The target was a DUF3077 domain-containing protein, possibly represented by just one of its domains, and the binder was a nanobody.

Target sequence: MFEKRSQPPSTFEVAATMAAIESLHGTLSMARALVVTGRAIDLAGLDREAARLCAAVACLPGDSGRALLDPLQTLTREVDLLTGCMPRP

Starting nanobody: QVQLQESGGGLVQPGGSLRLSCAASGSIEIFLSMGWYRQAPGKQRELVAAILRGGGTDYADSVKGRFTISRDNAKNTVYLQMNSLKPEDTAVYYCTAIDTDADDIYWGQGTQVTVSS

Structure prediction before any mutation:
């Protein structure tokens, strides 16, 4: 009884959440590179987006969000560095 | 193992206010984020509000302007101020914390909020 090789919702949600984390991290890396060269970049709302992703990870069922904790910490570290609000490295 | 305990739930009339508290058994400054989720009978659990260690916040569209998340690091407590309550806010409210140092996500047991005339 094989219909489609659709993944269970939680597996799909984990992959989508990881992709969103990686996408925002790439955006932040680009923005940081531009800021370092003196380009003006609008950074409003990036910490809100990071909070949204933390919330999405926490909502993932079971232990499925555990694999995303390291990428998530890296992402939020980049937000802090970019905004100049510095927890120590 | 950190424990989270919610309090402040109860029965309230539409338009009323409640403040939920989530007390942690240890320092909350070490958590990457804390948040509030809710689940009504027969519905999926949904985000209500989240707050990052650095202060960034996010809210569900359905509660923006009515609910405010905050924290008091000295008391190891996160709050959810709920104003202008509606019957559709009726749910069990859960506190969560993400602890990347312990590689774990903590959940409280939940507190019931009922908005009914």
């Amino acid at each position: 009884m094989f219909e489609k090789r659709s993944q269970p919702p939680s597996t799909f949600e984990v992959a989508a959440t990881m992709a969103a984390i990686e996408s925002l991290h790439g955006t932040l890396s680009m923005a940081r590179a531009l800021v370092v060269t003196g380009r003006a970049i609008d950074l409003a709302g990036l910490d809100r987006e990071a909070a949204r992703l933390c919330a999405a990870v926490a909502c993932l069922p079971g232990d499925s969000g555990r694999a995303l904790l390291d990428p998530l910490q890296t992402l939020t570290r980049e937000v802090d560095l970019l905004t100049g609000c510095m927890p120590r490295p | 193992q950190v424990q989270l305990q919610e309090s402040g739930g109860g029965l309230v009339q539409p338009g009323g206010s409640l403040r939920l508290s989530c007390a942690a058994s240890g320092s909350i400054e070490i958590f990457l984020s804390m948040g509030w989720y809710r689940q009504a009978p027969g519905k999926q659990r949904e985000l209500v509000a989240a707050i990052l260690r650095g202060g960034g916040t996010d809210y569900a569209d359905s509660v923006k302007g009515r609910f405010t998340i905050s924290r008091d690091n000295a008391k190891n407590t996160v709050y959810l101020q709920m104003n202008s309550l509606k019957p559709e806010d009726t749910a069990v409210y859960y506190c969560t914390a993400i602890d990347t140092d312990a590689d774990d996500i903590y959940w409280g047991q939940g507190t019931q909020v009922t908005v009914s005339s």

The site was helical and lay between target residues D47 and D80, with a largely nonpolar middle around C54, A58 and L69 and charged residues at its margins. Numbering runs sequentially along each chain and follows no antibody scheme. All structures and effects on binding were computed, and none was tested experimentally. Each step was made on the current lead, initially the starting nanobody, and compared with it.

## Step 1: I105V

I105V weakened predicted binding. In the binder's CDR3, I105 had rested against target A58 and L69. Valine is one carbon shorter and may have reached them less well, but the variant could not be placed reliably.

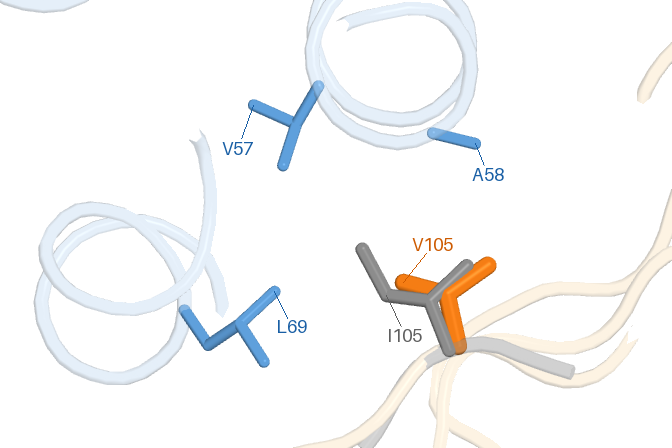
I105V near target V57, A58 and L69, with the old side chain gray, the new one orange and target residues blue, as in all close-ups. The close-ups each come from a single predicted structure, whose polar contacts are dashed; the text follows the consensus of the predictions, so the two can differ.

## Step 2: T57L/D104P

With T57L/D104P, the modelled interaction became much weaker. Binder T57 in CDR2 had only grazed target R48 and A51, whereas D104 in CDR3 had formed a salt bridge with target R66. Proline removes that charge and constrains the backbone, a plausible cause, although no dependable structure emerged.

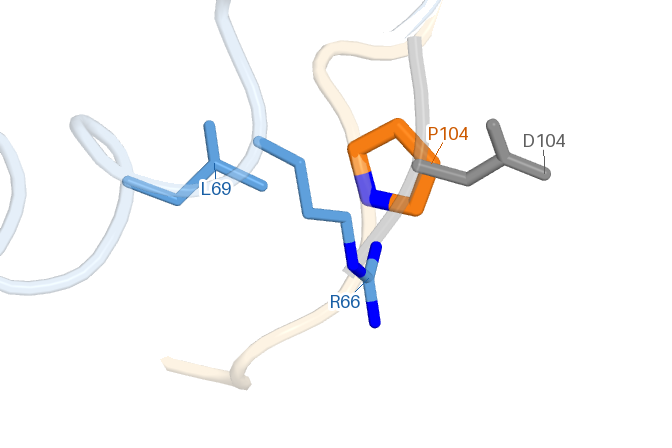
D104P beside target R66 and L69.

## Step 3: I98F/D104S

Predicted binding fell sharply with I98F/D104S, and the binder's placement was uncertain. Phenylalanine added bulk in CDR3 where I98 had met target C54 and A58, while serine could not replace the salt bridge to R66. Either could have contributed.

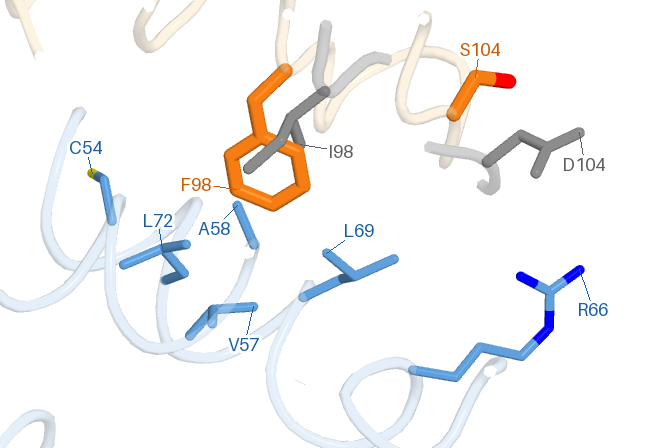
I98F/D104S with target C54, A58, R66 and L69.

## Step 4: D58Y

D58Y strengthened the modelled interaction and became the current lead. Both side chains at this CDR2 position lay against target R48, A51 and R52, but a ring probably covered the alanine and the long arginine side chains better. Binder I98 lost its contact with target A58.

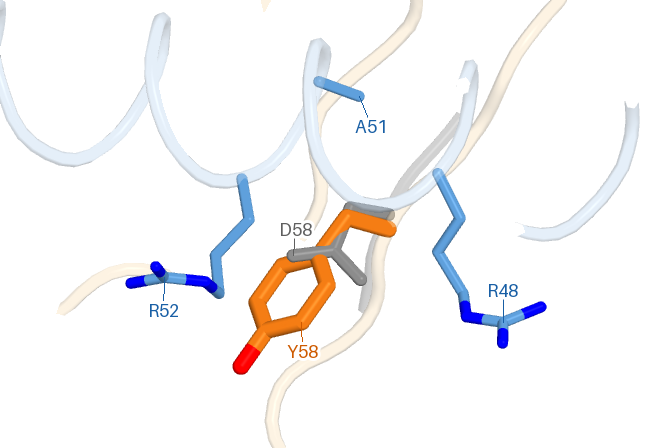
D58Y against target R48, A51 and R52.

## Step 5: Y58H

Y58H left predicted binding about the same, so tyrosine stayed. Histidine kept target A51 and R52 but lost R48, suggesting that a smaller ring sufficed and the R48 contact was dispensable.

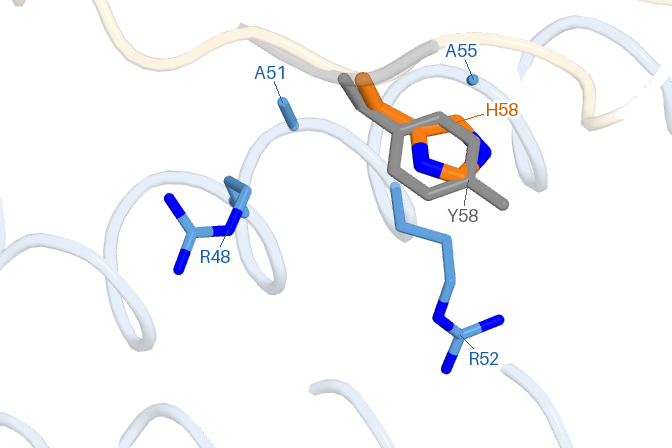
Y58H with target R48, A51, R52 and A55.

## Step 6: L52I/D103N

Predicted binding grew stronger with L52I/D103N, and both substitutions were carried forward. In CDR2, I52 touched target A50, A51 and C54, as leucine had. In CDR3, N103 kept the backbone hydrogen bond to target R66 while removing a negative charge close to target D70. Binder I98 also regained A58. Reduced repulsion was a reasonable explanation, but neither substitution was tested alone.

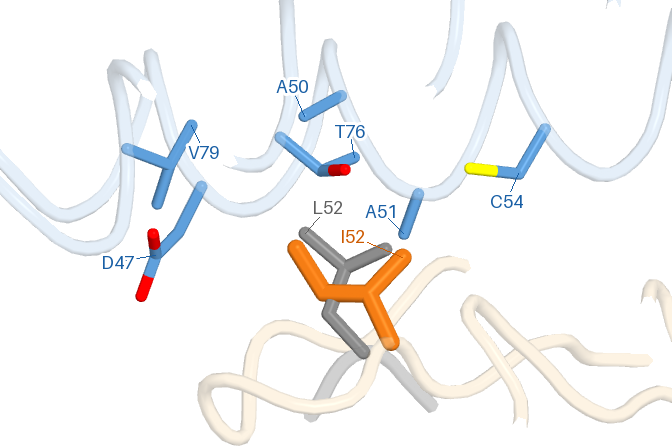
L52I near target A50, A51 and C54.

## Step 7: D104E

The modelled interaction was essentially unchanged by D104E, which was not kept. Glutamate preserved the salt bridge with target R66, so charge seemed to matter more than length.

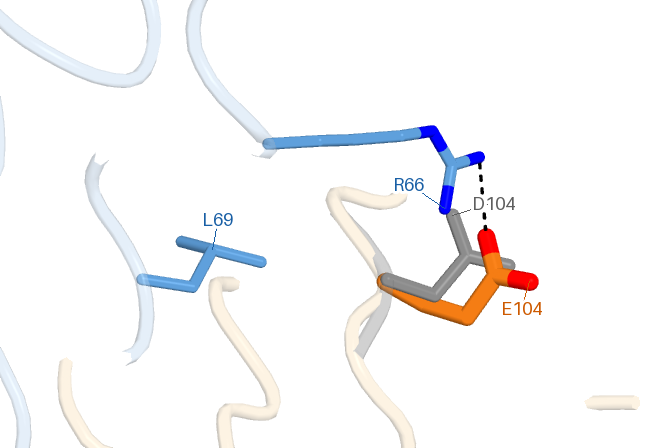
D104E beside target R66 and L69.

## Step 8: T57V

T57V made no appreciable difference to predicted binding and was set aside. Like threonine, valine only brushed target R48 and A51, consistent with a peripheral position whose hydroxyl contributed little.

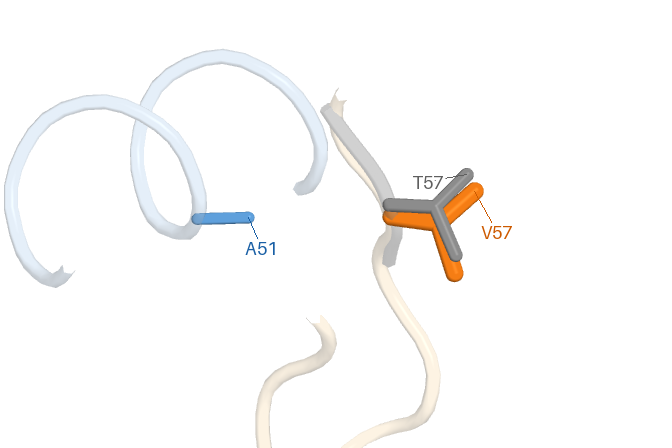
T57V near target A51.

## Step 9: I52L/Y58D

I52L/Y58D, which restored two starting residues, gave weaker predicted binding. Binder L52 retained target A50, A51 and C54. Binder D58 lost R48 but kept A51 and R52, even forming a salt bridge with the latter. Together with step 4, this suggested that a ring served position 58 better than an opposite charge.

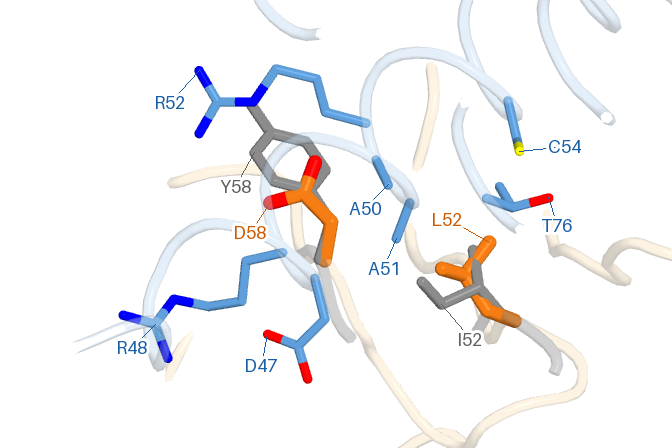
I52L/Y58D with target R48, A50, A51, R52 and C54.

## Step 10: A50M/I98F

With A50M/I98F, the modelled interaction held roughly level, and the current lead stood. In CDR2, binder A50 had skimmed target A51 and A55, while methionine settled against C54 and A55. F98 added target V57, L69 and L72 to C54 and A58, but binder I105 lost A58. The extra contacts brought no net predicted gain.

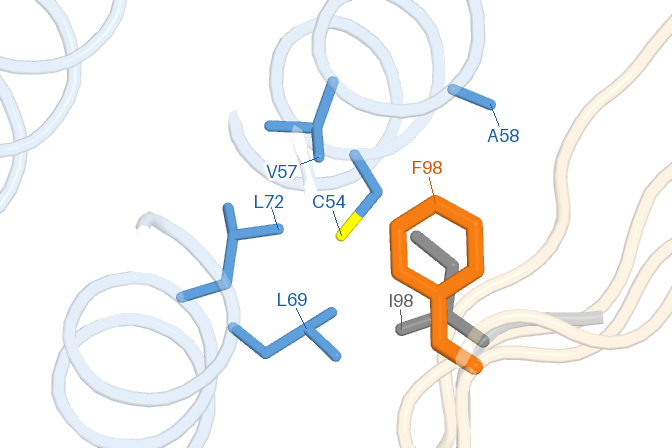
I98F among target C54, V57, A58, L69 and L72.

## Step 11: I98V

I98V made the modelled interaction weaker. Isoleucine had sat firmly against target C54 and A58, whereas valine made only glancing contact with them and L69. It was probably too short to fill this nonpolar space.

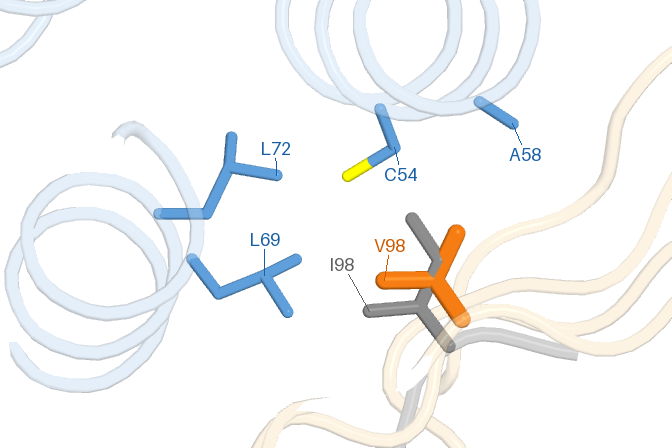
I98V with target C54, A58, L69 and L72.

## Step 12: G56D

Predicted binding weakened with G56D. In CDR2, glycine had lightly touched target D47 and A51. Aspartate pressed against D47, bringing like charges together, and binder I52 lost target A50. Repulsion and a displaced loop were both plausible causes.

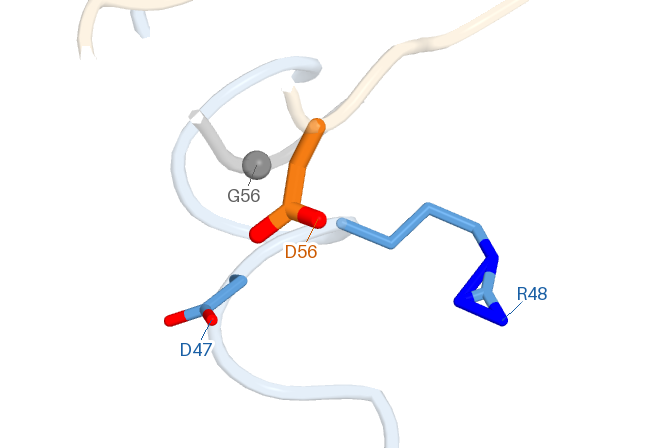
G56D near target D47 and R48.

## Step 13: I98F/D104K

I98F/D104K greatly weakened the modelled interaction, leaving no trustworthy structure. Lysine put a positive charge where aspartate had paired with target R66. Since F98 had been tolerated against C54 and A58 in step 10, albeit alongside M50, the charge reversal was the likelier cause.

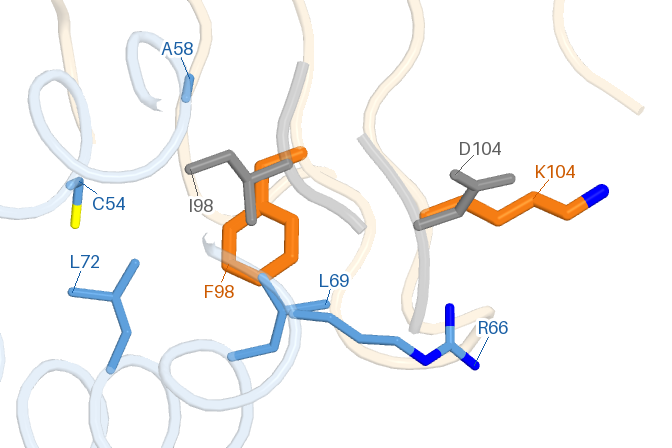
I98F/D104K with target C54, A58, R66 and L69.

## Step 14: S33V

S33V caused a large drop in predicted binding. In CDR1, serine had lain against target C54. Branched valine may have crowded that spot or removed a useful hydroxyl, but the modelled complex was too uncertain to tell.

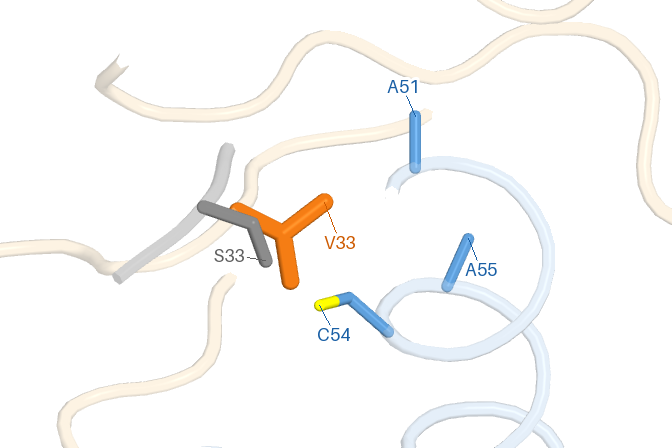
S33V near target A51, C54 and A55.

## Step 15: T100Q

Predicted binding was comparable after T100Q, and threonine was retained. Glutamine at this CDR3 position gave up target L69 but still touched and hydrogen-bonded to Q73. Polar side chains of different lengths apparently could serve that partner.

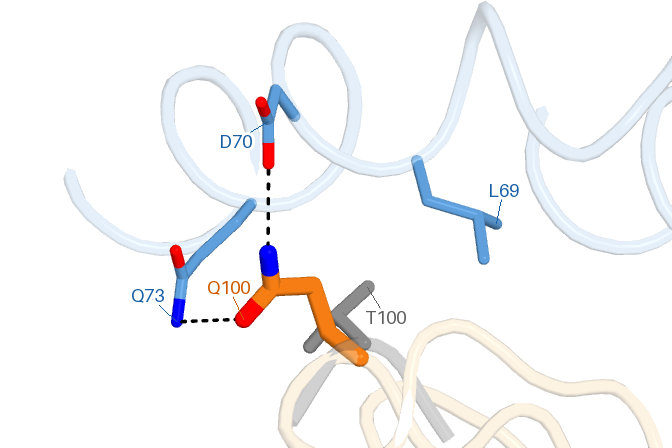
T100Q with target L69, D70 and Q73.

## Step 16: G56S/D104Y

The modelled interaction got weaker with G56S/D104Y. Binder S56 gained a hydrogen bond to target D47, and framework R45 reached target C59. However, Y104 exchanged the salt bridge for faint contacts with R66 and L69, and binder I52 again lost target A50. The losses seemed to outweigh the gains.

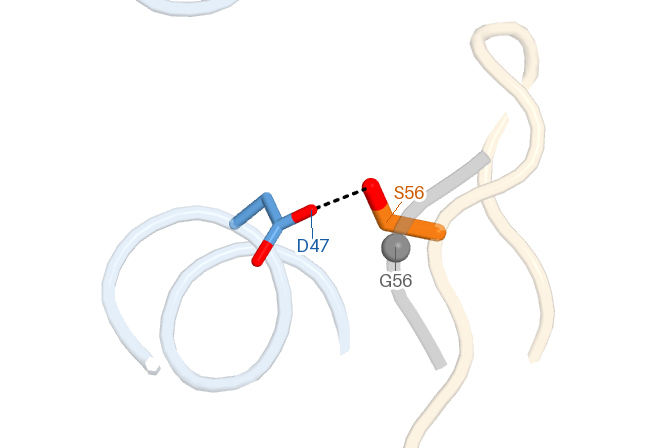
G56S beside target D47.

## Step 17: S33T/D104K

S33T/D104K left predicted binding far weaker. Binder T33 still met target C54, but binder I98 no longer did, and K104 merely grazed L69, with no bridge to R66. Both crowding at position 33 and charge reversal fitted earlier steps, and their shares could not be separated.

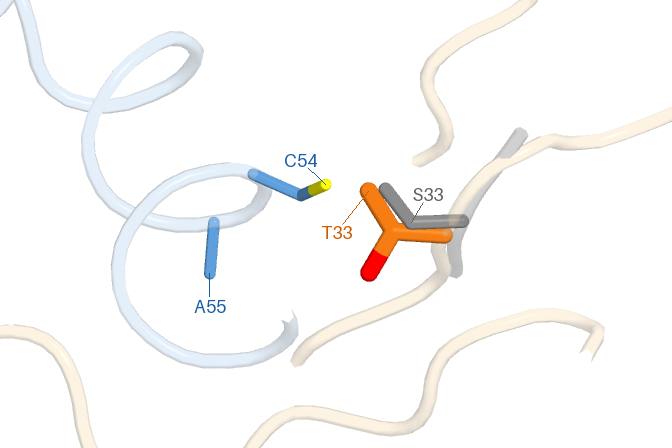
S33T near target C54 and A55.

## Step 18: G56H/Y58M

After G56H/Y58M, the modelled interaction was much weaker and the binder's position unresolved. Histidine added bulk near target D47, while methionine removed the ring that had covered R48, A51 and R52. Either change might have unsettled CDR2.

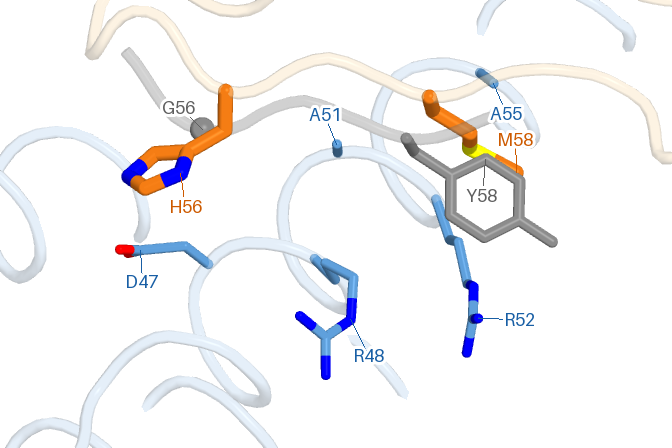
G56H/Y58M with target D47, R48, A51 and R52.

## Step 19: I98L/T100S

I98L/T100S strengthened predicted binding and became the current lead. L98 kept target C54 and A58 and added L69, while S100 preserved threonine's contacts with L69 and Q73, including the Q73 hydrogen bond. Binder L32 in CDR1 traded C54 and T76 for L69, and framework W107 reached A58 as I105 left it. The nonpolar middle may have fitted better, though neither substitution could be credited alone.

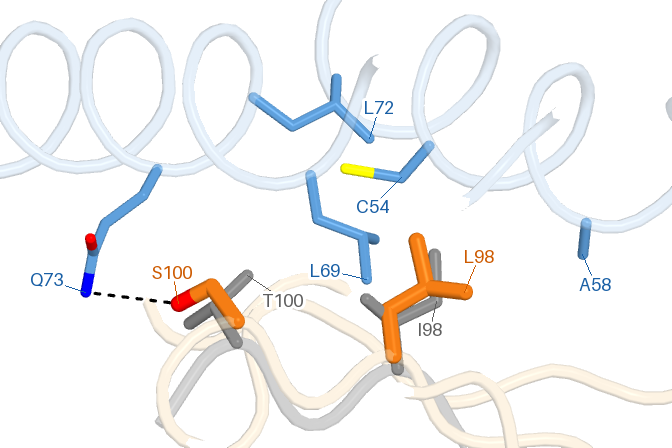
I98L/T100S with target C54, A58, L69, L72 and Q73.

## The resulting design

The best design carried L52I/D58Y/I98L/T100S/D103N. Its predicted binding was far stronger than that of the starting nanobody, with moderate confidence in the modelled interface.

Final sequence: QVQLQESGGGLVQPGGSLRLSCAASGSIEIFLSMGWYRQAPGKQRELVAAIIRGGGTYYADSVKGRFTISRDNAKNTVYLQMNSLKPEDTAVYYCTALDSDANDIYWGQGTQVTVSS

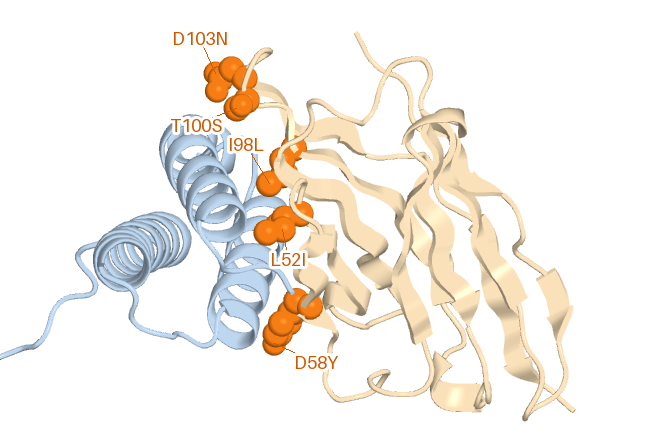
The final complex, with the target pale blue, the binder pale orange and side chains that differ from the start as orange spheres.

## What the target wanted from a binder

The predictions favored nonpolar coverage of target C54, A58 and L69. Binder position 98 suited leucine or isoleucine, with valine apparently too small and phenylalanine offering no evident advantage. Isoleucine was preferred to valine at 105, and an aliphatic residue at 52 covered target A50, A51 and C54. Binder L32, Y37, L47 and W107 also contributed contacts, as did a salt bridge from R53 to target D80, but none was varied.

Around that middle, the predictions favored tyrosine or histidine at binder 58 over target A51 and R52, an acid at 104 facing R66, and a hydrogen-bonding side chain at 100 for Q73. Neutral asparagine at 103 near D70 was part of a favored pair.

The changes to avoid were removing the negative charge at 104, enlarging S33 and replacing G56, especially with an acid beside target D47. Every such variant had weaker predicted binding, although most carried a second substitution.